Side-chain variants of an antibody Fv against the FAD assembly factor SdhE

The starting design was an antibody Fv that sat against SdhE, an FAD assembly factor from Alphaproteobacteria, with loops from both its heavy chain (HC) and its light chain (LC). All structures here were predicted and all binding outcomes inferred from them; nothing was measured.

Target sequence: MDTRRRKLKFRAWRRGFREMDLLMGSFADQYLDTYDAAQLDQFEALLDLPDWEVFAWLVGQNEVPEDDRSMVLDQLIAFKYAAQAG

Starting design: VH: EVQLVQSGAEVKKPGESLKISCKGSGYTFTDFFIGWVRQMPGKGLEWMGDISPDSGRAYYSEKFKVQVTISADKSISTAYLQWSSLKASDTAMYYCARAAEDSPQLLAYWGQGTLVTVSS VL: DIVMTQTPLSLSVTPGQPASISCRSSQSLQGELFGTYLHWYLQKPGQSPQLLIYEVSNRFEGVPDRFSGSGSGTDFTLKISRVEAEDVGVYYCMQDASDPPTFGQGTKVEIK

Here is the predicted structure of the unmutated complex.
Amino acid sequence: MDTRRRKLKFRAWRRGFREMDLLMGSFADQYLDTYDAAQLDQFEALLDLPDWEVFAWLVGQNEVPEDDRSMVLDQLIAFKYAAQAG
Amino acid sequence: EVQLVQSGAEVKKPGESLKISCKGSGYTFTDFFIGWVRQMPGKGLEWMGDISPDSGRAYYSEKFKVQVTISADKSISTAYLQWSSLKASDTAMYYCARAAEDSPQLLAYWGQGTLVTVSS
Amino acid sequence: DIVMTQTPLSLSVTPGQPASISCRSSQSLQGELFGTYLHWYLQKPGQSPQLLIYEVSNRFEGVPDRFSGSGSGTDFTLKISRVEAEDVGVYYCMQDASDPPTFGQGTKVEIK
């Protein structure tokens, strides 16, 4: 596992509130090793956004703005439903 | 089986440096965060920060961010807490703790503590 | 930071009698997705803290069933159904719902 992926996994687990730590960290642990550079860029962009804003998308309180949609965000939304079921 | 063994008590003077250690055994060291907690004499518990031994990256409570350095050496399964210049107000018991398996930041297994005394 | 307030700060109990400790947080510890992030620790005299109850009501491994936790939102309670001599020490509630994790000021439990 390279340095970039290790740093992104750390960032995913240290969001600043537990619910996002669990969601983003678990997602990163499952998917980051399979991502190409473009997908890593999309994930990093999500980590750069305000966590409360991303959380509001994930729990369905707000709609995702068109400019913020990405393949990785769609996968994260799908992962959230699977994580809650499990 | 999970054990965290900390280095021994320290008696220091203000201005001296110090590095105390926390060695983990009975589990895969790089799989869990290690946190540090301060307990001043006769006082409660204060979370100082934690570290991912896998990445080597640490996160700090704002109160402690410029006062200490948290590090780890995964080759010997050891985490560290370090001061570059001790103050008398650093006199306290310092604990390391490992996260629970299902809750990566819930402090479940604790070291025995390291008493640090800083006095002139 | 989330402030954790415990009551009482000190409790003197006759052996075999119940004890109850309250913890109140300055904001809700109840998550939208996974759980409620309130935990209880015991620090026996001369020992390091030990986890007793995690996520409000779950006993950690090796913790006797005389210890129970309850509560929701901002109000939580730890109960000891029959206090034994080995239960003396300082009890702390703790939250890890939002960084930094914070502890209550502690409740000292003594045998009278």

Binder residues are marked HC or LC and numbered sequentially along each chain, not by an antibody scheme. In the starting model, the target's Arg14 lay against HC Phe33, HC Tyr59 and HC Gln105 and formed salt bridges with HC Asp50 and LC Asp99, while its Arg18 paired with LC Asp96. CDR-H2 rested on the helix bearing target Lys7 and Phe10. CDR-L1 hydrogen-bonded through its backbone to target Glu19 and covered a nonpolar patch formed by target Leu22, Leu23, Phe55 and Val59. Each variant was compared with the parent sequence, meaning the best design up to that point.

The first variant had proline in place of HC Tyr59 and isoleucine in place of LC Phe34. Predicted affinity decreased sharply, and neither edit was kept. The tyrosine had lain against target Arg14, and the phenylalanine against target Glu19, Leu22 and Leu23. The variant could not be placed reliably on the target, so its contacts were unknown. Proline may have distorted the backbone, or isoleucine may have filled the patch poorly, but the two effects could not be separated.

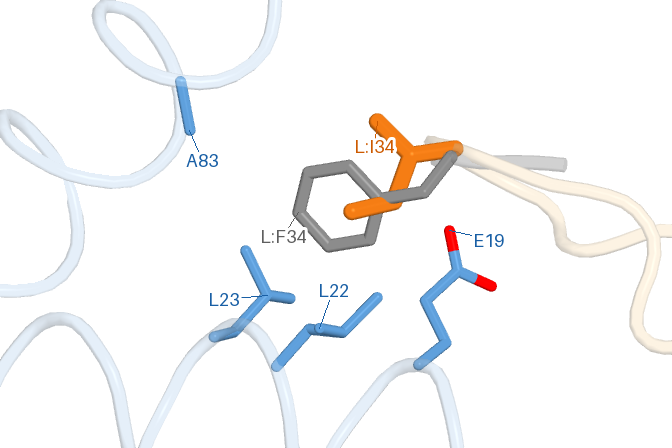
Isoleucine in place of LC Phe34, with the old side chain in gray, the new one in orange, and target Glu19, Leu22, Leu23 and Ala83 in blue. Dashes in these pictures mark polar contacts in a single prediction; the description keeps to bonds found in a majority of the models.

Histidine in place of HC Gln105, in CDR-H3, left predicted affinity about the same. Histidine preserved the hydrogen bonds to target Arg14 and the backbone of target Trp13 and added one to target Asp21, while HC Phe33 lost contact with that arginine. One polar side chain apparently stood in for another, and the glutamine stayed.

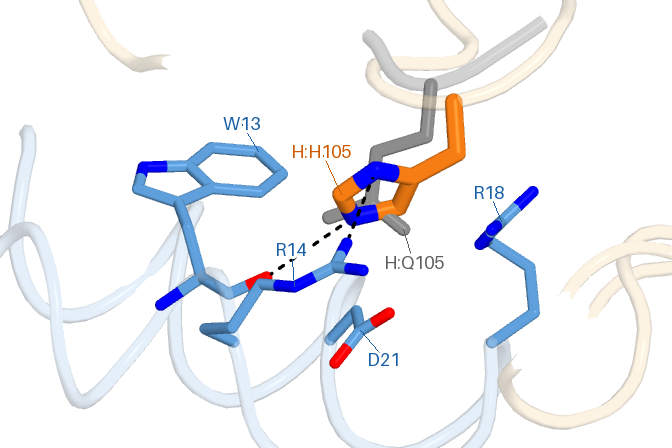
Histidine in place of HC Gln105, with target Trp13, Arg14, Arg18 and Asp21.

With tyrosine in place of HC Ser103, predicted affinity was essentially unchanged. Either residue at this CDR-H3 position only grazed target Arg18, so the ring seemed to find little to engage. Elsewhere, new contacts with target Trp13 and Lys80 may have offset the loss of a contact with target Phe10 and of the LC Asp99 salt bridge. The edit was not retained.

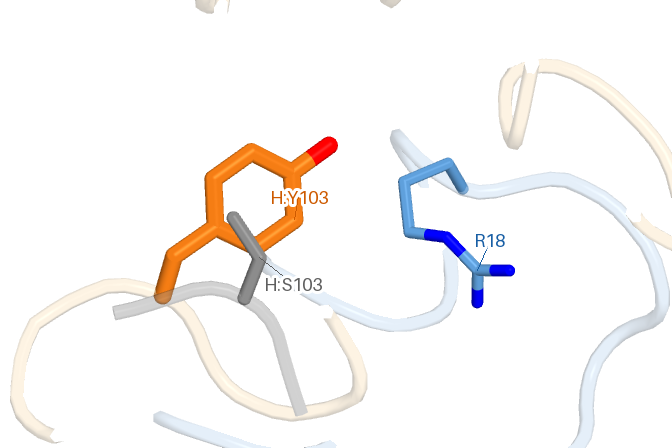
Tyrosine in place of HC Ser103, with target Arg18.

Isoleucine in place of LC Glu32 increased predicted affinity, and this variant became the parent sequence. Both residues lay against target Phe55 and made the same backbone hydrogen bond from CDR-L1 to target Glu19, so the contacts alone did not explain the gain. A hydrocarbon side chain may have suited the aromatic neighbor better than a carboxylate did, at least in this background.

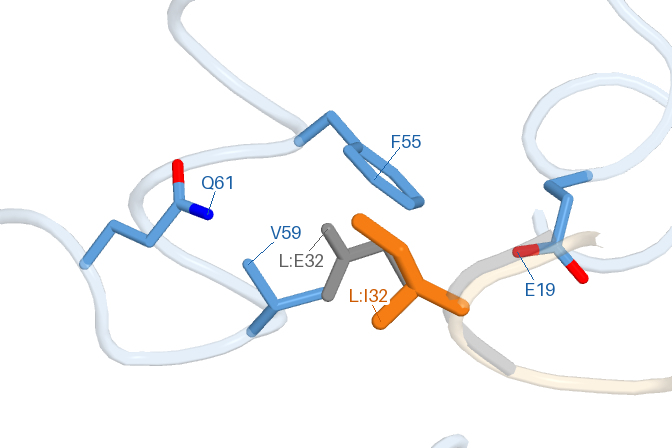
Isoleucine in place of LC Glu32, with target Glu19, Phe55, Val59 and Gln61.

The next variant combined leucine in place of HC Arg57 with glutamine in place of LC Ser98. Predicted affinity increased greatly, and both edits were carried forward. The CDR-H2 arginine had rested on target Lys7 and Phe10, bringing its positive charge near that of the lysine. Leucine kept both contacts without the charge. In CDR-L3, glutamine only brushed target Gly16 and Phe17, as serine had, and LC Asp96 lost its close packing with target Arg18. Relief of charge repulsion was a plausible cause of the gain, but neither edit was tested alone.

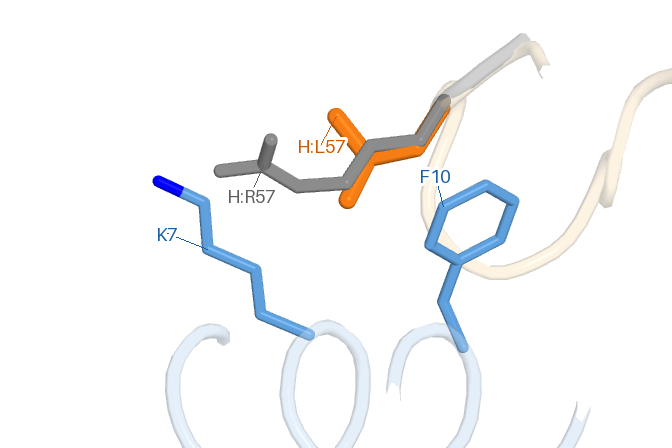
Leucine in place of HC Arg57, with target Lys7 and Phe10.

Putting glutamate back in place of LC Ile32 made little difference to predicted affinity. The contacts with target Glu19 and Phe55 persisted, although HC Gln105 lost a hydrogen bond to target Arg18 and LC Leu33 parted from target Gln84. Isoleucine remained in the parent sequence, but its earlier advantage appeared to depend on the rest of the design.

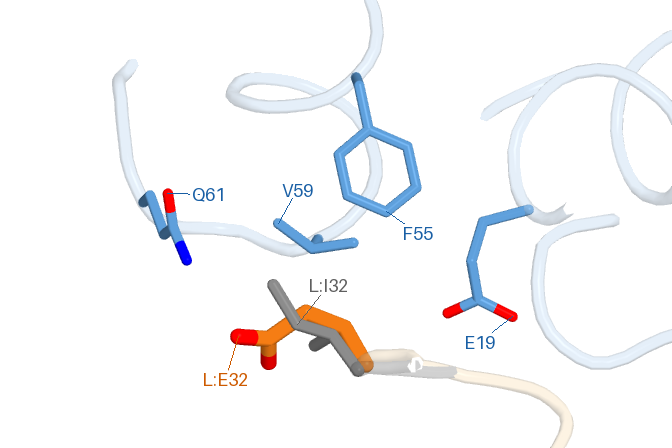
Glutamate in place of LC Ile32, with target Glu19, Phe55, Val59 and Gln61.

Tryptophan in place of HC Ser52, together with aspartate in place of HC Ser55, brought a large decrease in predicted affinity. In the parent sequence these CDR-H2 serines touched target Phe10 and Arg6, respectively. Tryptophan still met the phenylalanine, but aspartate left the arginine and only skimmed target Lys7 and Phe10, and HC Leu57 lost contact with the lysine. The loop may have seated less well on the helix, though this variant could not show which edit was responsible. Both were dropped.

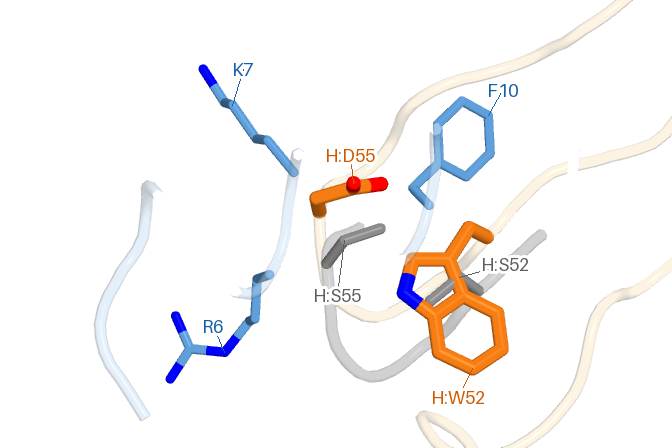
Tryptophan in place of HC Ser52 and aspartate in place of HC Ser55, with target Arg6, Lys7 and Phe10.

With proline in place of HC Asp50, at the start of CDR-H2, predicted affinity decreased. Proline still touched target Arg14 but could not form the salt bridge that aspartate had made. Loss of that charge pair probably contributed, and the aspartate was kept.

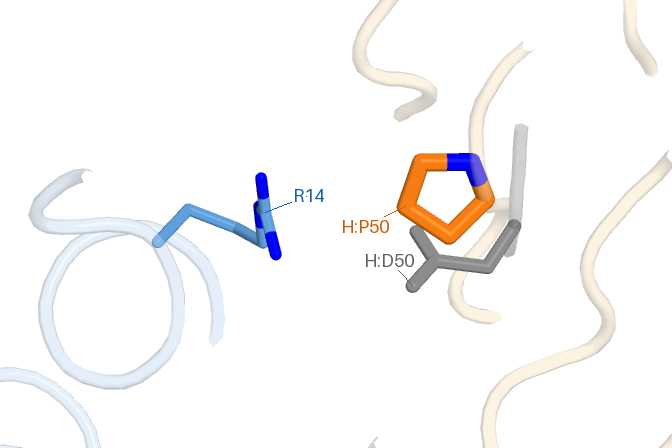
Proline in place of HC Asp50, with target Arg14.

Aspartate in place of HC Ser55 was then tried alone, and predicted affinity decreased steeply. This time the aspartate lay against target Arg6, as serine had, while HC Ser52 lost contact with target Phe10. An acid beside an arginine might have seemed favorable, and the contacts did not fully explain so large a loss. A second carboxylate next to HC Asp54 may have disturbed the loop. The edit thus did harm even without the tryptophan, and it was discarded.

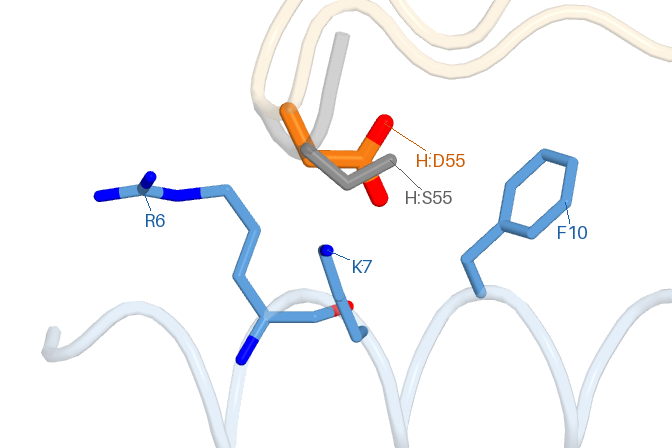
Aspartate in place of HC Ser55, with target Arg6, Lys7 and Phe10.

Tryptophan in place of HC Asp54 decreased predicted affinity and was not kept. In the parent sequence, this CDR-H2 aspartate formed a salt bridge with target Arg6. The indole spread across target Met1, Arg6 and Lys9, but wider contact with this basic stretch apparently could not make up for the missing negative charge.

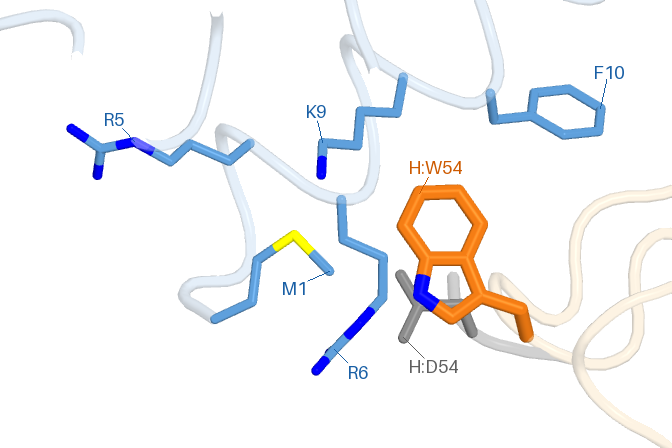
Tryptophan in place of HC Asp54, with target Met1, Arg5, Arg6, Lys9 and Phe10.

For phenylalanine in place of LC Leu33, predicted affinity held about level. Leucine already reached from CDR-L1 to target Glu19, Phe55, Val59 and Gln84. The ring kept these partners and added target Leu23, Leu58 and Lys80, the backbone hydrogen bond survived, and LC Ile32 gained contact with target Val59. Leucine perhaps already covered the useful part of the patch, and it stayed in the parent sequence.

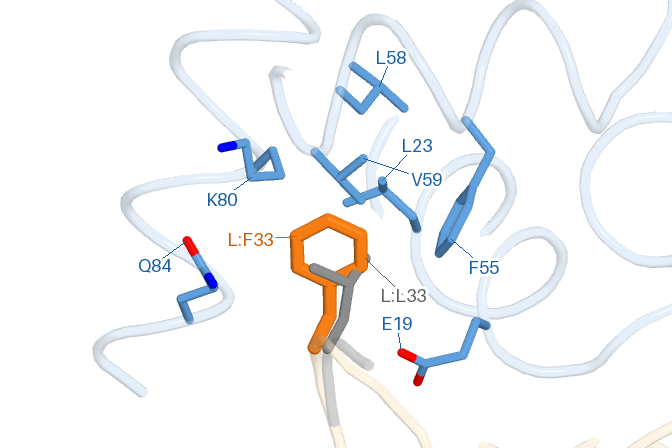
Phenylalanine in place of LC Leu33, with target Glu19, Leu23, Phe55, Leu58, Val59, Lys80 and Gln84.

Glycine in place of LC Tyr37 produced no clear change in predicted affinity. The CDR-L1 tyrosine had lain against target Arg18, Glu19 and Leu22 and hydrogen-bonded to the glutamate, whereas glycine scarcely reached the arginine. Target Arg18 lost its hydrogen bond to HC Gln105, but gained a salt bridge with LC Glu55 and a hydrogen bond to the backbone of LC Gly35. These new partners may have compensated for the missing ring. The tyrosine was retained.

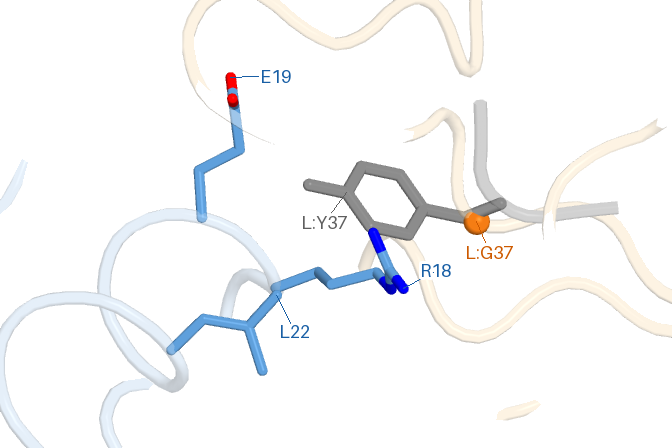
Glycine in place of LC Tyr37, with target Arg18, Glu19 and Leu22.

Asparagine in place of LC Gly31 caused predicted affinity to decrease sharply. Glycine had hardly touched target Glu19. Asparagine pressed against it, while LC Leu33 and LC Tyr37 lost their packing there and the tyrosine also lost its hydrogen bond. Those same contacts had disappeared without penalty in the preceding variant, so their loss was an incomplete explanation. The added side chain may have crowded the glutamate or disfavored a loop shape open to glycine, and the edit was dropped.

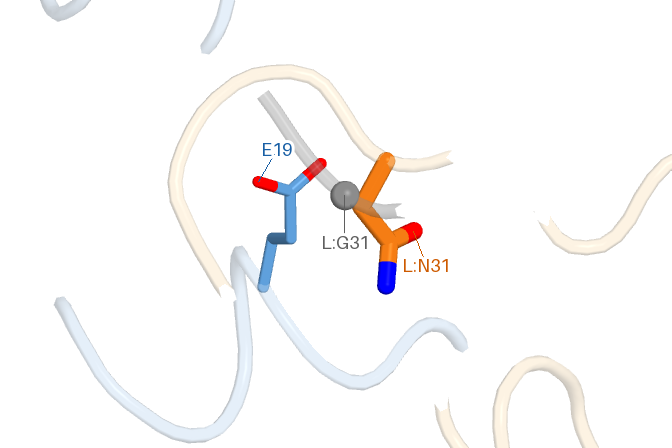
Asparagine in place of LC Gly31, with target Glu19.

A variant with tryptophan in place of HC Asp50 showed a large decrease in predicted affinity and was set aside. The salt bridge to target Arg14 vanished, the indole made only glancing contact, and HC Phe33 also came away from the arginine. Both replacements at this position had removed the charge, and the bulk of tryptophan may have disrupted the surrounding pocket as well.

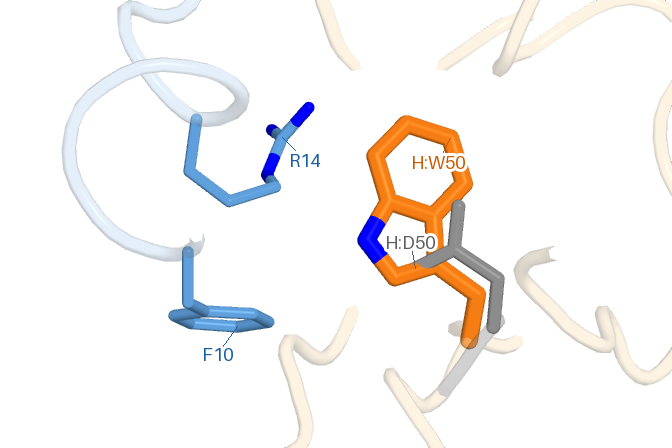
Tryptophan in place of HC Asp50, with target Phe10 and Arg14.

With leucine in place of HC Gln105, predicted affinity increased, and the edit was kept. In the parent sequence, glutamine hydrogen-bonded to target Arg18 and Asp21. Leucine gave up those bonds and nestled among target Trp13, Arg14, Arg18 and Asp21. Target Arg18 lost a hydrogen bond to HC Ser103 but gained a backbone hydrogen bond with LC Asp96 and a salt bridge with LC Asp99, and LC Ile32 reached target Val59. Since polar histidine had earlier brought no benefit, nonpolar contact with the tryptophan ring and the arginines' aliphatic stems may have been worth more here than direct hydrogen bonds.

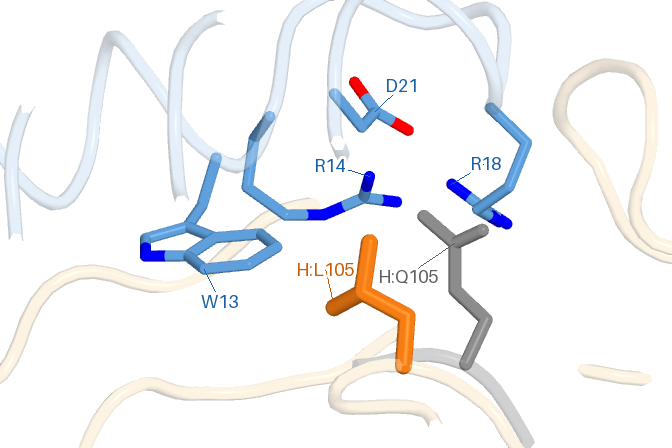
Leucine in place of HC Gln105, with target Trp13, Arg14, Arg18 and Asp21.

This variant was the best overall, differing from the start by HC Leu57, HC Leu105, LC Ile32 and LC Gln98. Its predicted affinity was far higher than that of the starting design, and its interface was modelled with confidence.

Final design: VH: EVQLVQSGAEVKKPGESLKISCKGSGYTFTDFFIGWVRQMPGKGLEWMGDISPDSGLAYYSEKFKVQVTISADKSISTAYLQWSSLKASDTAMYYCARAAEDSPLLLAYWGQGTLVTVSS VL: DIVMTQTPLSLSVTPGQPASISCRSSQSLQGILFGTYLHWYLQKPGQSPQLLIYEVSNRFEGVPDRFSGSGSGTDFTLKISRVEAEDVGVYYCMQDAQDPPTFGQGTKVEIK

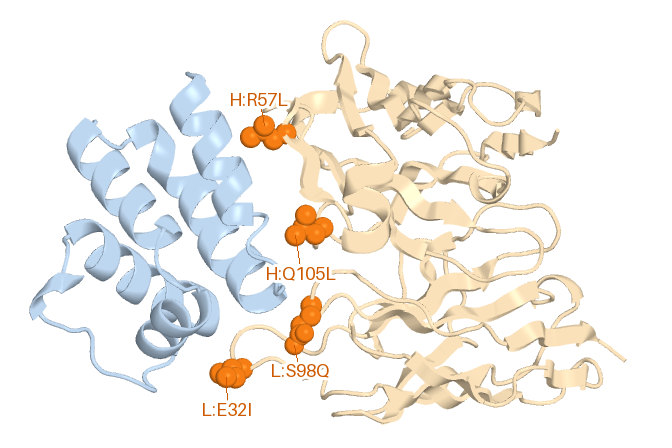
The whole final complex, with the target in pale blue, the binder in pale orange and the side chains that differ from the start as orange spheres.

Taken together, the predictions favored a binder that met the target's arginines with well-placed acids: HC Asp50 at Arg14 and HC Asp54 at Arg6, with the untested LC Asp96 and LC Asp99 at Arg18. Alongside these they favored leucine at HC 105, against target Trp13, and uncharged leucine at HC 57, beside target Lys7 and Phe10, although the latter was introduced only together with LC Gln98. In CDR-L1, the preferred arrangement had glycine at LC 31, backbone hydrogen bonds to target Glu19, and nonpolar side chains at LC 32 to 34 over the patch around target Phe55. The preference at LC 32 depended on context, and the edits tried at LC 33, LC 37 and HC 103 were tolerated.

The predictions disfavored removing the acid at HC 50 or HC 54, adding one at HC 55, placing asparagine at LC 31, and exchanging the aromatic HC Tyr59 and LC Phe34 together for proline and isoleucine. Touching more of the target was not by itself enough to increase predicted affinity.